Q: The target is the UPF0102 protein SAMN02745752_00270, and the binder is an antibody Fv.

Target: MKDQGKISRQIIGQQAEAVACSYLLNHGLQLVEKNFRCRMGEIDLIMRDGQQLVFVEVRFRSSSAYGGAAASINHNKQLKLQRAAAFYLGRLNTQPACRFDAVTLSPDSSGNPLCDNWIKNAF

Starting antibody: VH: EVQLLQSGAELVRPGALVKLSCKASGFISTGNAIHWVKQRPEQGLEWFGWIIPIFGITIYDPKFQGKASITADTSSNTAYLQLSSLTSEDTAVYYCAGDDVDRDAIDYWGQGTSVTVSS VL: DVLMTQTPLSLPVSLGDQASISCRSSQSVLDSDGNNYLEWYLQKPGQSPKLLIYKASNRFSGVPDRFSGSGSGTDFTLKISRVEAEDLGVYYCFQLLHDPETFGGGTKLEIK

Predicted structure:
Amino acid sequence: MKDQGKISRQIIGQQAEAVACSYLLNHGLQLVEKNFRCRMGEIDLIMRDGQQLVFVEVRFRSSSAYGGAAASINHNKQLKLQRAAAFYLGRLNTQPACRFDAVTLSPDSSGNPLCDNWIKNAF
Amino acid sequence: EVQLLQSGAELVRPGALVKLSCKASGFISTGNAIHWVKQRPEQGLEWFGWIIPIFGITIYDPKFQGKASITADTSSNTAYLQLSSLTSEDTAVYYCAGDDVDRDAIDYWGQGTSVTVSS
Amino acid sequence: DVLMTQTPLSLPVSLGDQASISCRSSQSVLDSDGNNYLEWYLQKPGQSPKLLIYKASNRFSGVPDRFSGSGSGTDFTLKISRVEAEDLGVYYCFQLLHDPETFGGGTKLEIK
Repeated sequence: MKDQGKISRQIIGQQAEAVACSYLLNHGLQLVEKNFRCRMGEIDLIMRDGQQLVFVEVRFRSSSAYGGAAASINHNKQLKLQRAAAFYLGRLNTQPACRFDAVTLSPDSSGNPLCDNWIKNAF
Repeated sequence: EVQLLQSGAELVRPGALVKLSCKASGFISTGNAIHWVKQRPEQGLEWFGWIIPIFGITIYDPKFQGKASITADTSSNTAYLQLSSLTSEDTAVYYCAGDDVDRDAIDYWGQGTSVTVSS
Repeated sequence: DVLMTQTPLSLPVSLGDQASISCRSSQSVLDSDGNNYLEWYLQKPGQSPKLLIYKASNRFSGVPDRFSGSGSGTDFTLKISRVEAEDLGVYYCFQLLHDPETFGGGTKLEIK
């Protein structure tokens, strides 16, 4: 019987974000900022892919039996991410090209987050 | 610095349509939200919607859906408010206001546009 | 909708008095980022609203230090330590965390 992990949701979220960040760095992206917050919403990771800004949502599922973490993003979460991204872009004195990516993670056999998928232009 | 300049007063008949403008001057990003606020004569302030021009995202107070249409033209830094099927209840001053992304606050206000619906 | 209740509705004062205006929201305007998204405005007749306080307690640029905001969550207060003639008008609180964003009903600061 596989241990699905008993780590609290907060700790799992921080671990999933760290794993996602390392994954994207290893794939050639550069970190700009983590956990941007404003009244409009939150952005888990802000990365740069060459000249392009990449706003990343990180999702962790406690079980791989569910139909993939990408299927769980809903319209309201998309709008909140876009609102927060617009707020972030408003602080810049340039207007870079941007995109929205998702990184999905599921527990491995020890319950640790592993990246399942990196979905470019998820919305 | 940043100024919001609104279009001039409108005197219109019931059932008509009016389109008001709010032009941003100075340095403002298309990522800044532009809000619209209504004030009927001798009444309080009522927020009814905003637009984020860069992504074309609008949010309305449900009470104003169908009455108001908020759009923007990013090339001219101008937001628009269209009001349809005008009645006497639409007689008001309409303000546009902009986010200050550094303060995460609404601190840029236009001078207001008076709309009078007269039979 | 988040209901914003201001008290009093009318506040007669003499110049030089302290003034205090209360704003209560039906839902907390404290966000997970630790900020209270509550603003205070002054509107003088024939003018657009002017921002005084943002994030409950921060004075906007150029606002005299006789104005102060306090409170958290659902209960907020605007204080004016010594009222001057230029302070007369209608004061509004405004929450901008929840959609739709909502104003209080206003408090008219006027001379006795």

Where does the antibody sit?

A: It covers a target helix running from Gln82 to Arg91, the loop after it, and a neighboring stretch from Arg37 to Met40. All structures here are modelled, and the outcomes are computed from them rather than measured. Numbering is sequential along each chain, not by an antibody scheme.

Q: What happens with heavy Asp104Ser and light Leu97Pro?

A: Asp104 forms a salt bridge with target Arg39, hydrogen-bonds to its backbone and touches target Phe87, while Leu97 only grazes Arg39. The design ranks worse than the start. Serine still hydrogen-bonds to Arg39, but that arginine loses its salt bridges to this position and light Glu101, and its hydrogen bond to light Leu96. Poorer charge pairing is a likely cause.

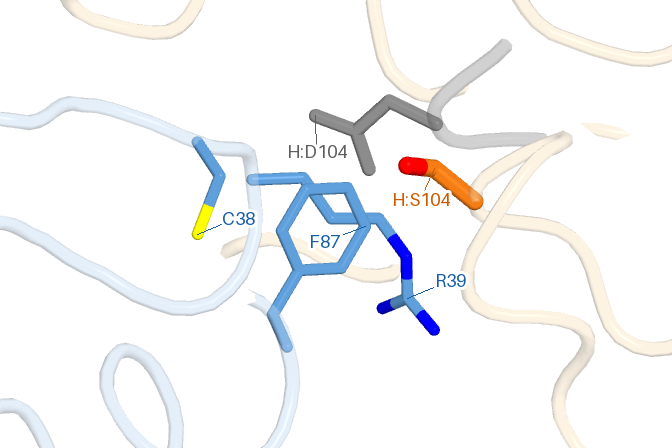
Heavy Asp104Ser, with the old side chain gray, the new one orange, and target Cys38, Arg39 and Phe87 blue. Throughout, dashed lines are the polar contacts of just the one model drawn; only those that persist from model to model count as bonds in the text.

Q: What about heavy Phe27Ile with heavy Asp99Gln?

A: Phe27 rests against target Asn93, and Asp99 pairs with target Arg39. The calculation strongly disfavors this design and finds no reliable placement for it. Removing a negative charge beside Arg39 may contribute.

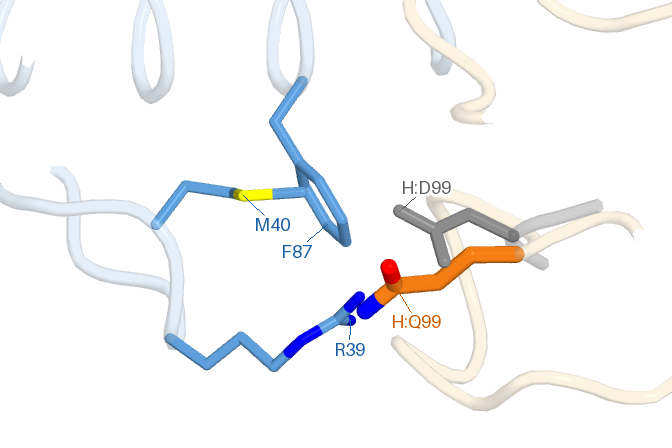
Heavy Asp99Gln laid onto the earlier design's pose, beside target Arg39, Met40 and Phe87.

Q: And heavy Asp104Leu with light Leu97Trp?

A: Both original residues meet target Arg39, Asp104 closely and Leu97 faintly. This design ranks far worse, and its pose is uncertain. Leucine cannot replace the salt bridge, though the bulky tryptophan could also be responsible.

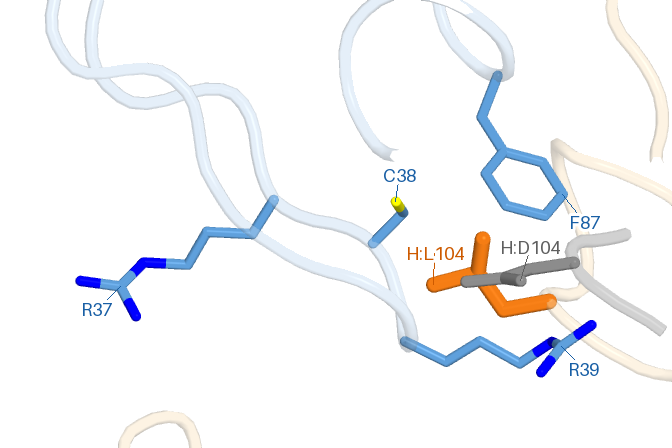
Heavy Asp104Leu with target Arg37, Cys38, Arg39 and Phe87.

Q: How do heavy Ile52Lys and light Asp31Ser fare?

A: Ile52 lies against target Arg83 and Ala86, and Asp31 brushes target Cys38 and Arg39. The pair is expected to reduce affinity sharply. No dependable pose emerges, but a lysine beside Arg83 would plausibly trade nonpolar contact for charge repulsion.

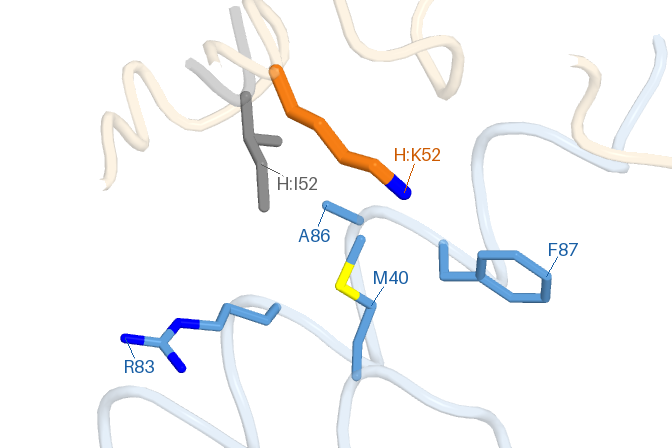
Heavy Ile52Lys with target Met40, Arg83, Ala86 and Phe87.

Q: What if the heavy chain takes Asp99Glu and Asp104Gly?

A: Both aspartates form salt bridges with target Arg39. The result is inferior by the score. Glu99 keeps its bridge and reaches target Phe87, whereas Gly104 makes no lasting contact, so the missing Asp104 side chain is the likelier cost.

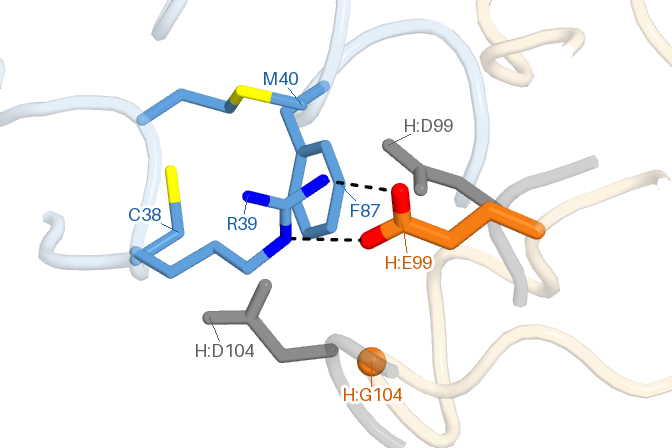
Heavy Asp99Glu and Asp104Gly with target Cys38, Arg39, Met40 and Phe87.

Q: How about heavy Asp99Asn with light Tyr37Gln?

A: Asp99 pairs with the charge of target Arg39, while Tyr37 leans on the same residue. The design ranks far worse and cannot be placed with confidence. Losing both an acid and an aromatic neighbor probably leaves Arg39 poorly held.

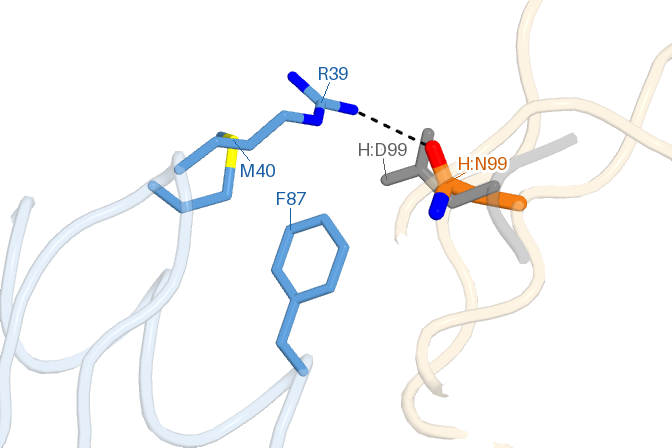
Heavy Asp99Asn with target Arg39, Met40 and Phe87.

Q: And Ser32Gly with Leu96Ala, both in the light chain?

A: Ser32 skims target Arg37. Leu96 presses against target Arg39 and hydrogen-bonds to it through its own backbone. The calculation heavily disfavors the pair, leaving the pose unresolved. Alanine may cover Arg39 less well, and glycine may loosen its loop.

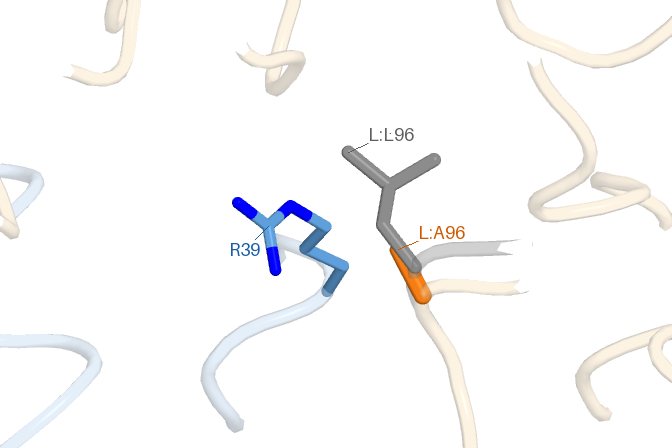
Light Leu96Ala with target Arg39.

Q: What comes of heavy Ile54Val and light Asp99Asn?

A: Ile54 just reaches target Ala86 and Leu89, and light Asp99 forms a salt bridge with target Arg83. This design ranks worse. Valine settles against Ala86, but asparagine holds no steady contact, which points to the lost bridge.

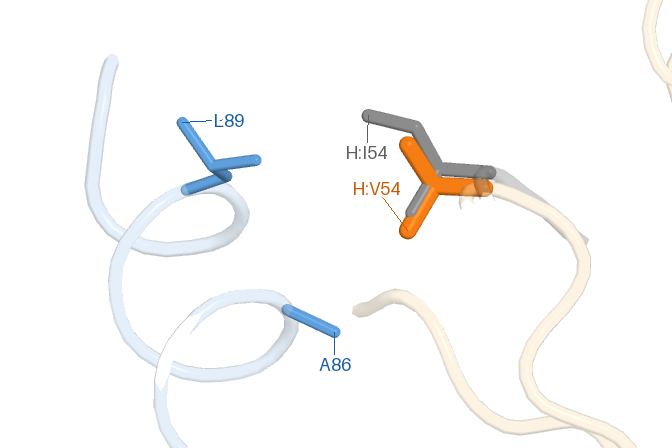
Heavy Ile54Val with target Ala86 and Leu89.

Q: What about heavy Thr30Asn with heavy Asp104Phe?

A: Thr30 grazes target Gln95, while Asp104 grips target Arg39. The design is far inferior by the score, with no trustworthy pose. A likely reason is that phenylalanine offers neither the charge nor the side-chain hydrogen bonding of aspartate.

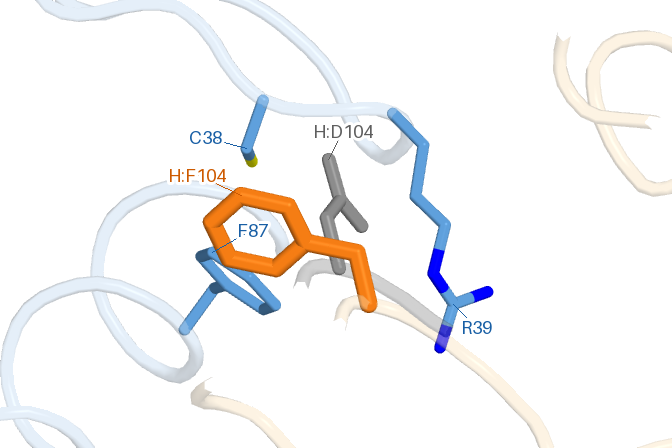
Heavy Asp104Phe with target Cys38, Arg39 and Phe87.

Q: How do heavy Thr30Gly and light Asp99Glu fare?

A: Thr30 has only its faint contact with target Gln95, and light Asp99 pairs with target Arg83. The design ranks better and becomes the best design so far, so both mutations carry forward. Glutamate keeps the Arg83 bridge. Gly30 makes no steady contact, but heavy Ser29 now meets target Leu89 and hydrogen-bonds to its backbone, although light Glu101 loses its bridge to target Arg39. Glycine may let the loop settle, or the longer acid may fit better.

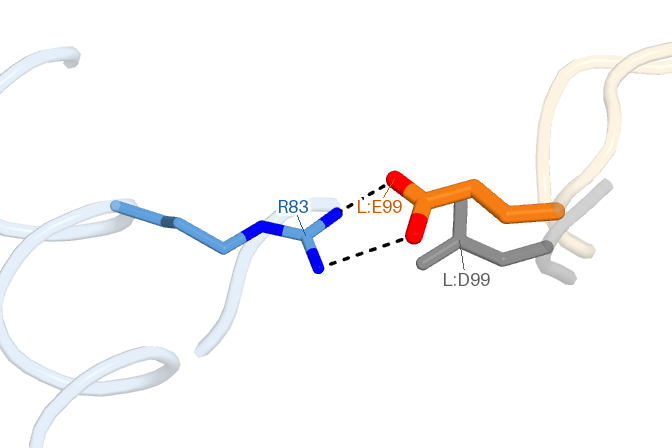
Light Asp99Glu with target Arg83.

Q: On that background, what do heavy Ile28Thr and Ile54Val do?

A: Ile28 lies against target Asn93 and Thr94, and Ile54 brushes target Ala86 and Leu89. The design ranks about level with the best design so far, and neither mutation is kept. Thr28 hydrogen-bonds to the backbone of target Leu92, and Val54 rests on Ala86, apparently an even trade.

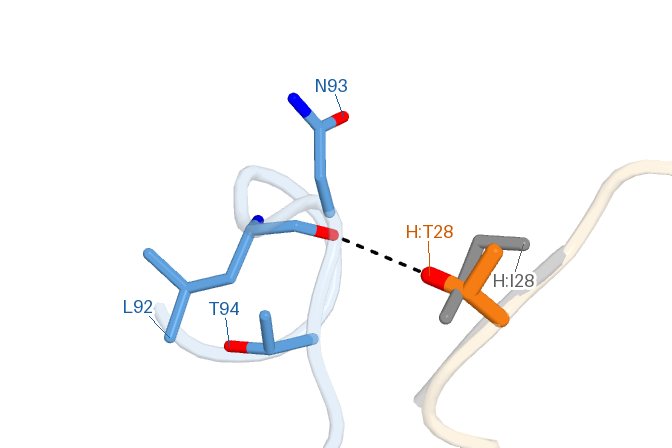
Heavy Ile28Thr with target Leu92, Asn93 and Thr94.

Q: And heavy Asn32Pro with heavy Asp104Tyr?

A: Asn32 skims target Gly90, and Asp104 holds target Arg39. The pair is expected to reduce affinity. Tyrosine lies against target Cys38, Arg39 and Phe87 without the salt bridge or hydrogen bond. Proline makes no steady contact, and heavy Ser29 and Phe55 let go of target Leu89. Gains elsewhere, including the restored light Glu101 bridge, seem not to compensate.

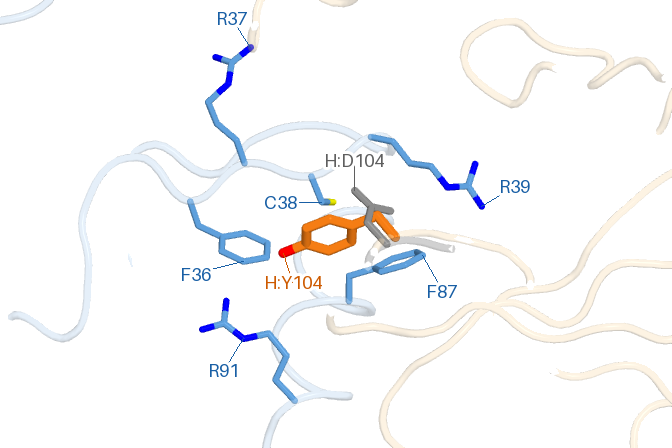
Heavy Asp104Tyr with target residues including Cys38, Arg39 and Phe87.

Q: What happens with heavy Phe55Leu and light Asp33Asn?

A: Phe55 nestles among target Gln82, Ala85, Ala86, Leu89 and Phe100, while Asp33 grazes target Arg37. This design ranks far worse. Leucine no longer reaches Ala85 or Leu89, and asparagine makes only glancing contacts. The smaller leucine probably underfills this largely nonpolar patch.

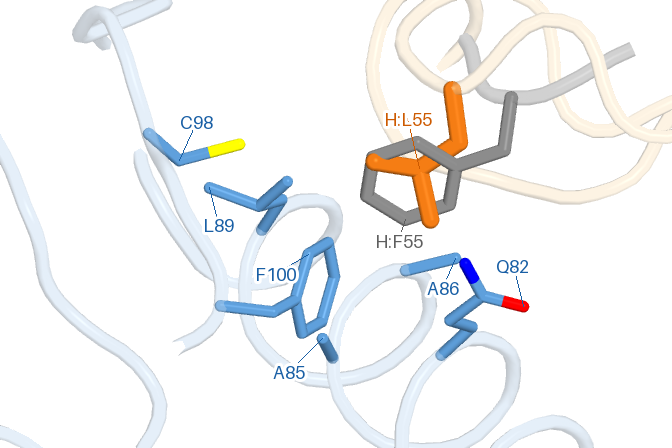
Heavy Phe55Leu with target Gln82, Ala85, Ala86, Leu89, Cys98 and Phe100.

Q: How about heavy Asp102Arg with light Phe60Leu?

A: Asp102 only brushes target Arg91, and Phe60 has no regular contact with the target. The calculation favors this design, and both mutations carry forward. Arg102 lies along Arg91 and hydrogen-bonds to its backbone, and light Glu101 regains its bridge to target Arg39. Leu60 still makes no steady contact, so the arginine's reach is the likelier explanation, despite the like charges.

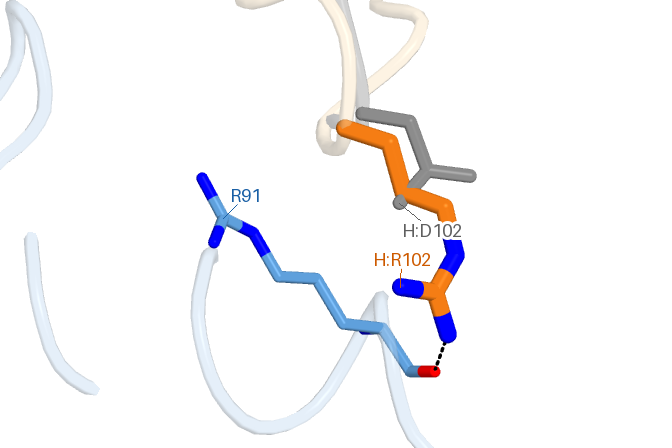
Heavy Asp102Arg with target Arg91.

Q: What do heavy Gly56Asn and light Asp33Asn do?

A: Gly56 has no steady target contact, and Asp33 just reaches target Arg37. Predicted affinity is essentially unchanged, and neither mutation is kept. Asn56 finds no partner. Asn33 hydrogen-bonds to Arg37 while light Ser32 loses its own bond there, so the changes may cancel. This also suggests that heavy Phe55Leu caused the large drop when paired with Asp33Asn.

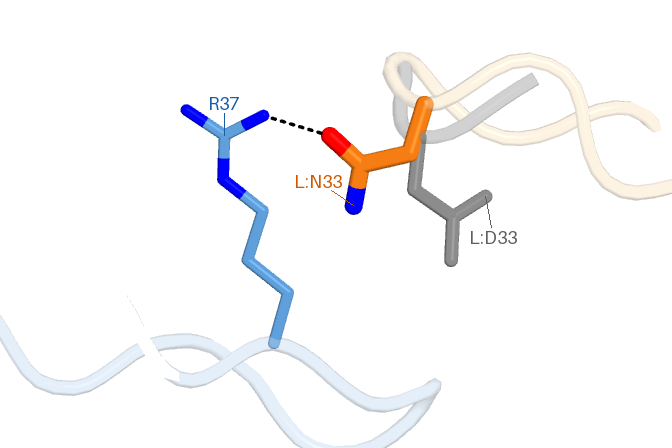
Light Asp33Asn with target Arg37.

Q: And heavy Val101Gln with heavy Asp104Ser?

A: Val101 sits against target Phe87, Gly90 and Arg91, while Asp104 touches target Cys38 and bridges to Arg39. The design is inferior by the score to the best design so far. Glutamine keeps valine's partners, and serine hydrogen-bonds to Arg39 and touches Phe87. The missing salt bridge is again the probable cost.

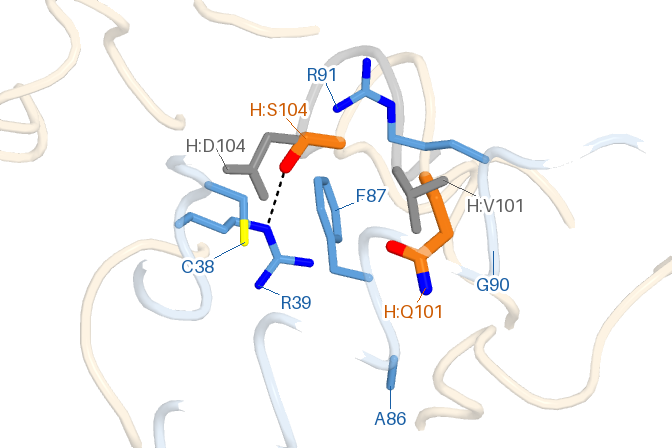
Heavy Val101Gln and Asp104Ser with target Cys38, Arg39, Ala86, Phe87, Gly90 and Arg91.

Q: Which design is best overall?

A: It carries heavy Thr30Gly and Asp102Arg with light Phe60Leu and Asp99Glu. It ranks far better than the start, and its predicted interface is moderately confident.

Final antibody: VH: EVQLLQSGAELVRPGALVKLSCKASGFISGGNAIHWVKQRPEQGLEWFGWIIPIFGITIYDPKFQGKASITADTSSNTAYLQLSSLTSEDTAVYYCAGDDVRRDAIDYWGQGTSVTVSS VL: DVLMTQTPLSLPVSLGDQASISCRSSQSVLDSDGNNYLEWYLQKPGQSPKLLIYKASNRLSGVPDRFSGSGSGTDFTLKISRVEAEDLGVYYCFQLLHEPETFGGGTKLEIK

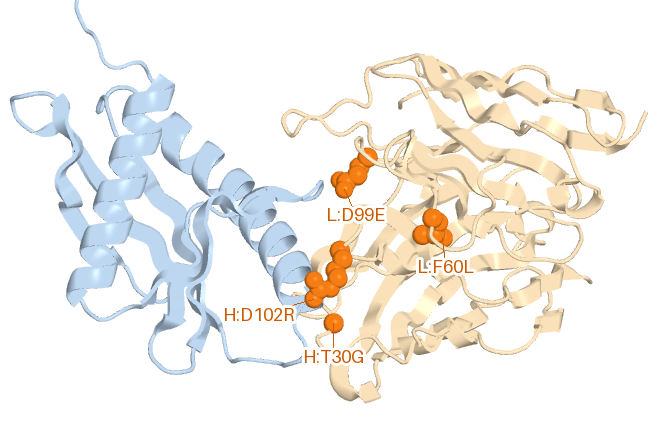
The whole final complex, with the target pale blue, the antibody pale orange and the side chains that differ from the start as orange spheres.

Q: What does this target want from a binder?

A: The predictions favor surrounding target Arg39 with acids at heavy 99, heavy 104 and light 101, backed by packing from light Tyr37 and Leu96. They also favor an acid at light 99 for target Arg83. The target helix takes nonpolar side chains, notably the ring of heavy Phe55, alongside heavy Trp50, Ile52, Ile57 and Val101. Near the helix's end, the favored design hydrogen-bonds to the target backbone through heavy Ser29 and Arg102, with glycine at heavy 30.

Because the mutations come in pairs, each position's role is an inference. Still, the predictions argue against neutralizing heavy Asp99, heavy Asp104 or the acid at light 99, shrinking heavy Phe55 or light Leu96, and placing a positive charge at heavy 52.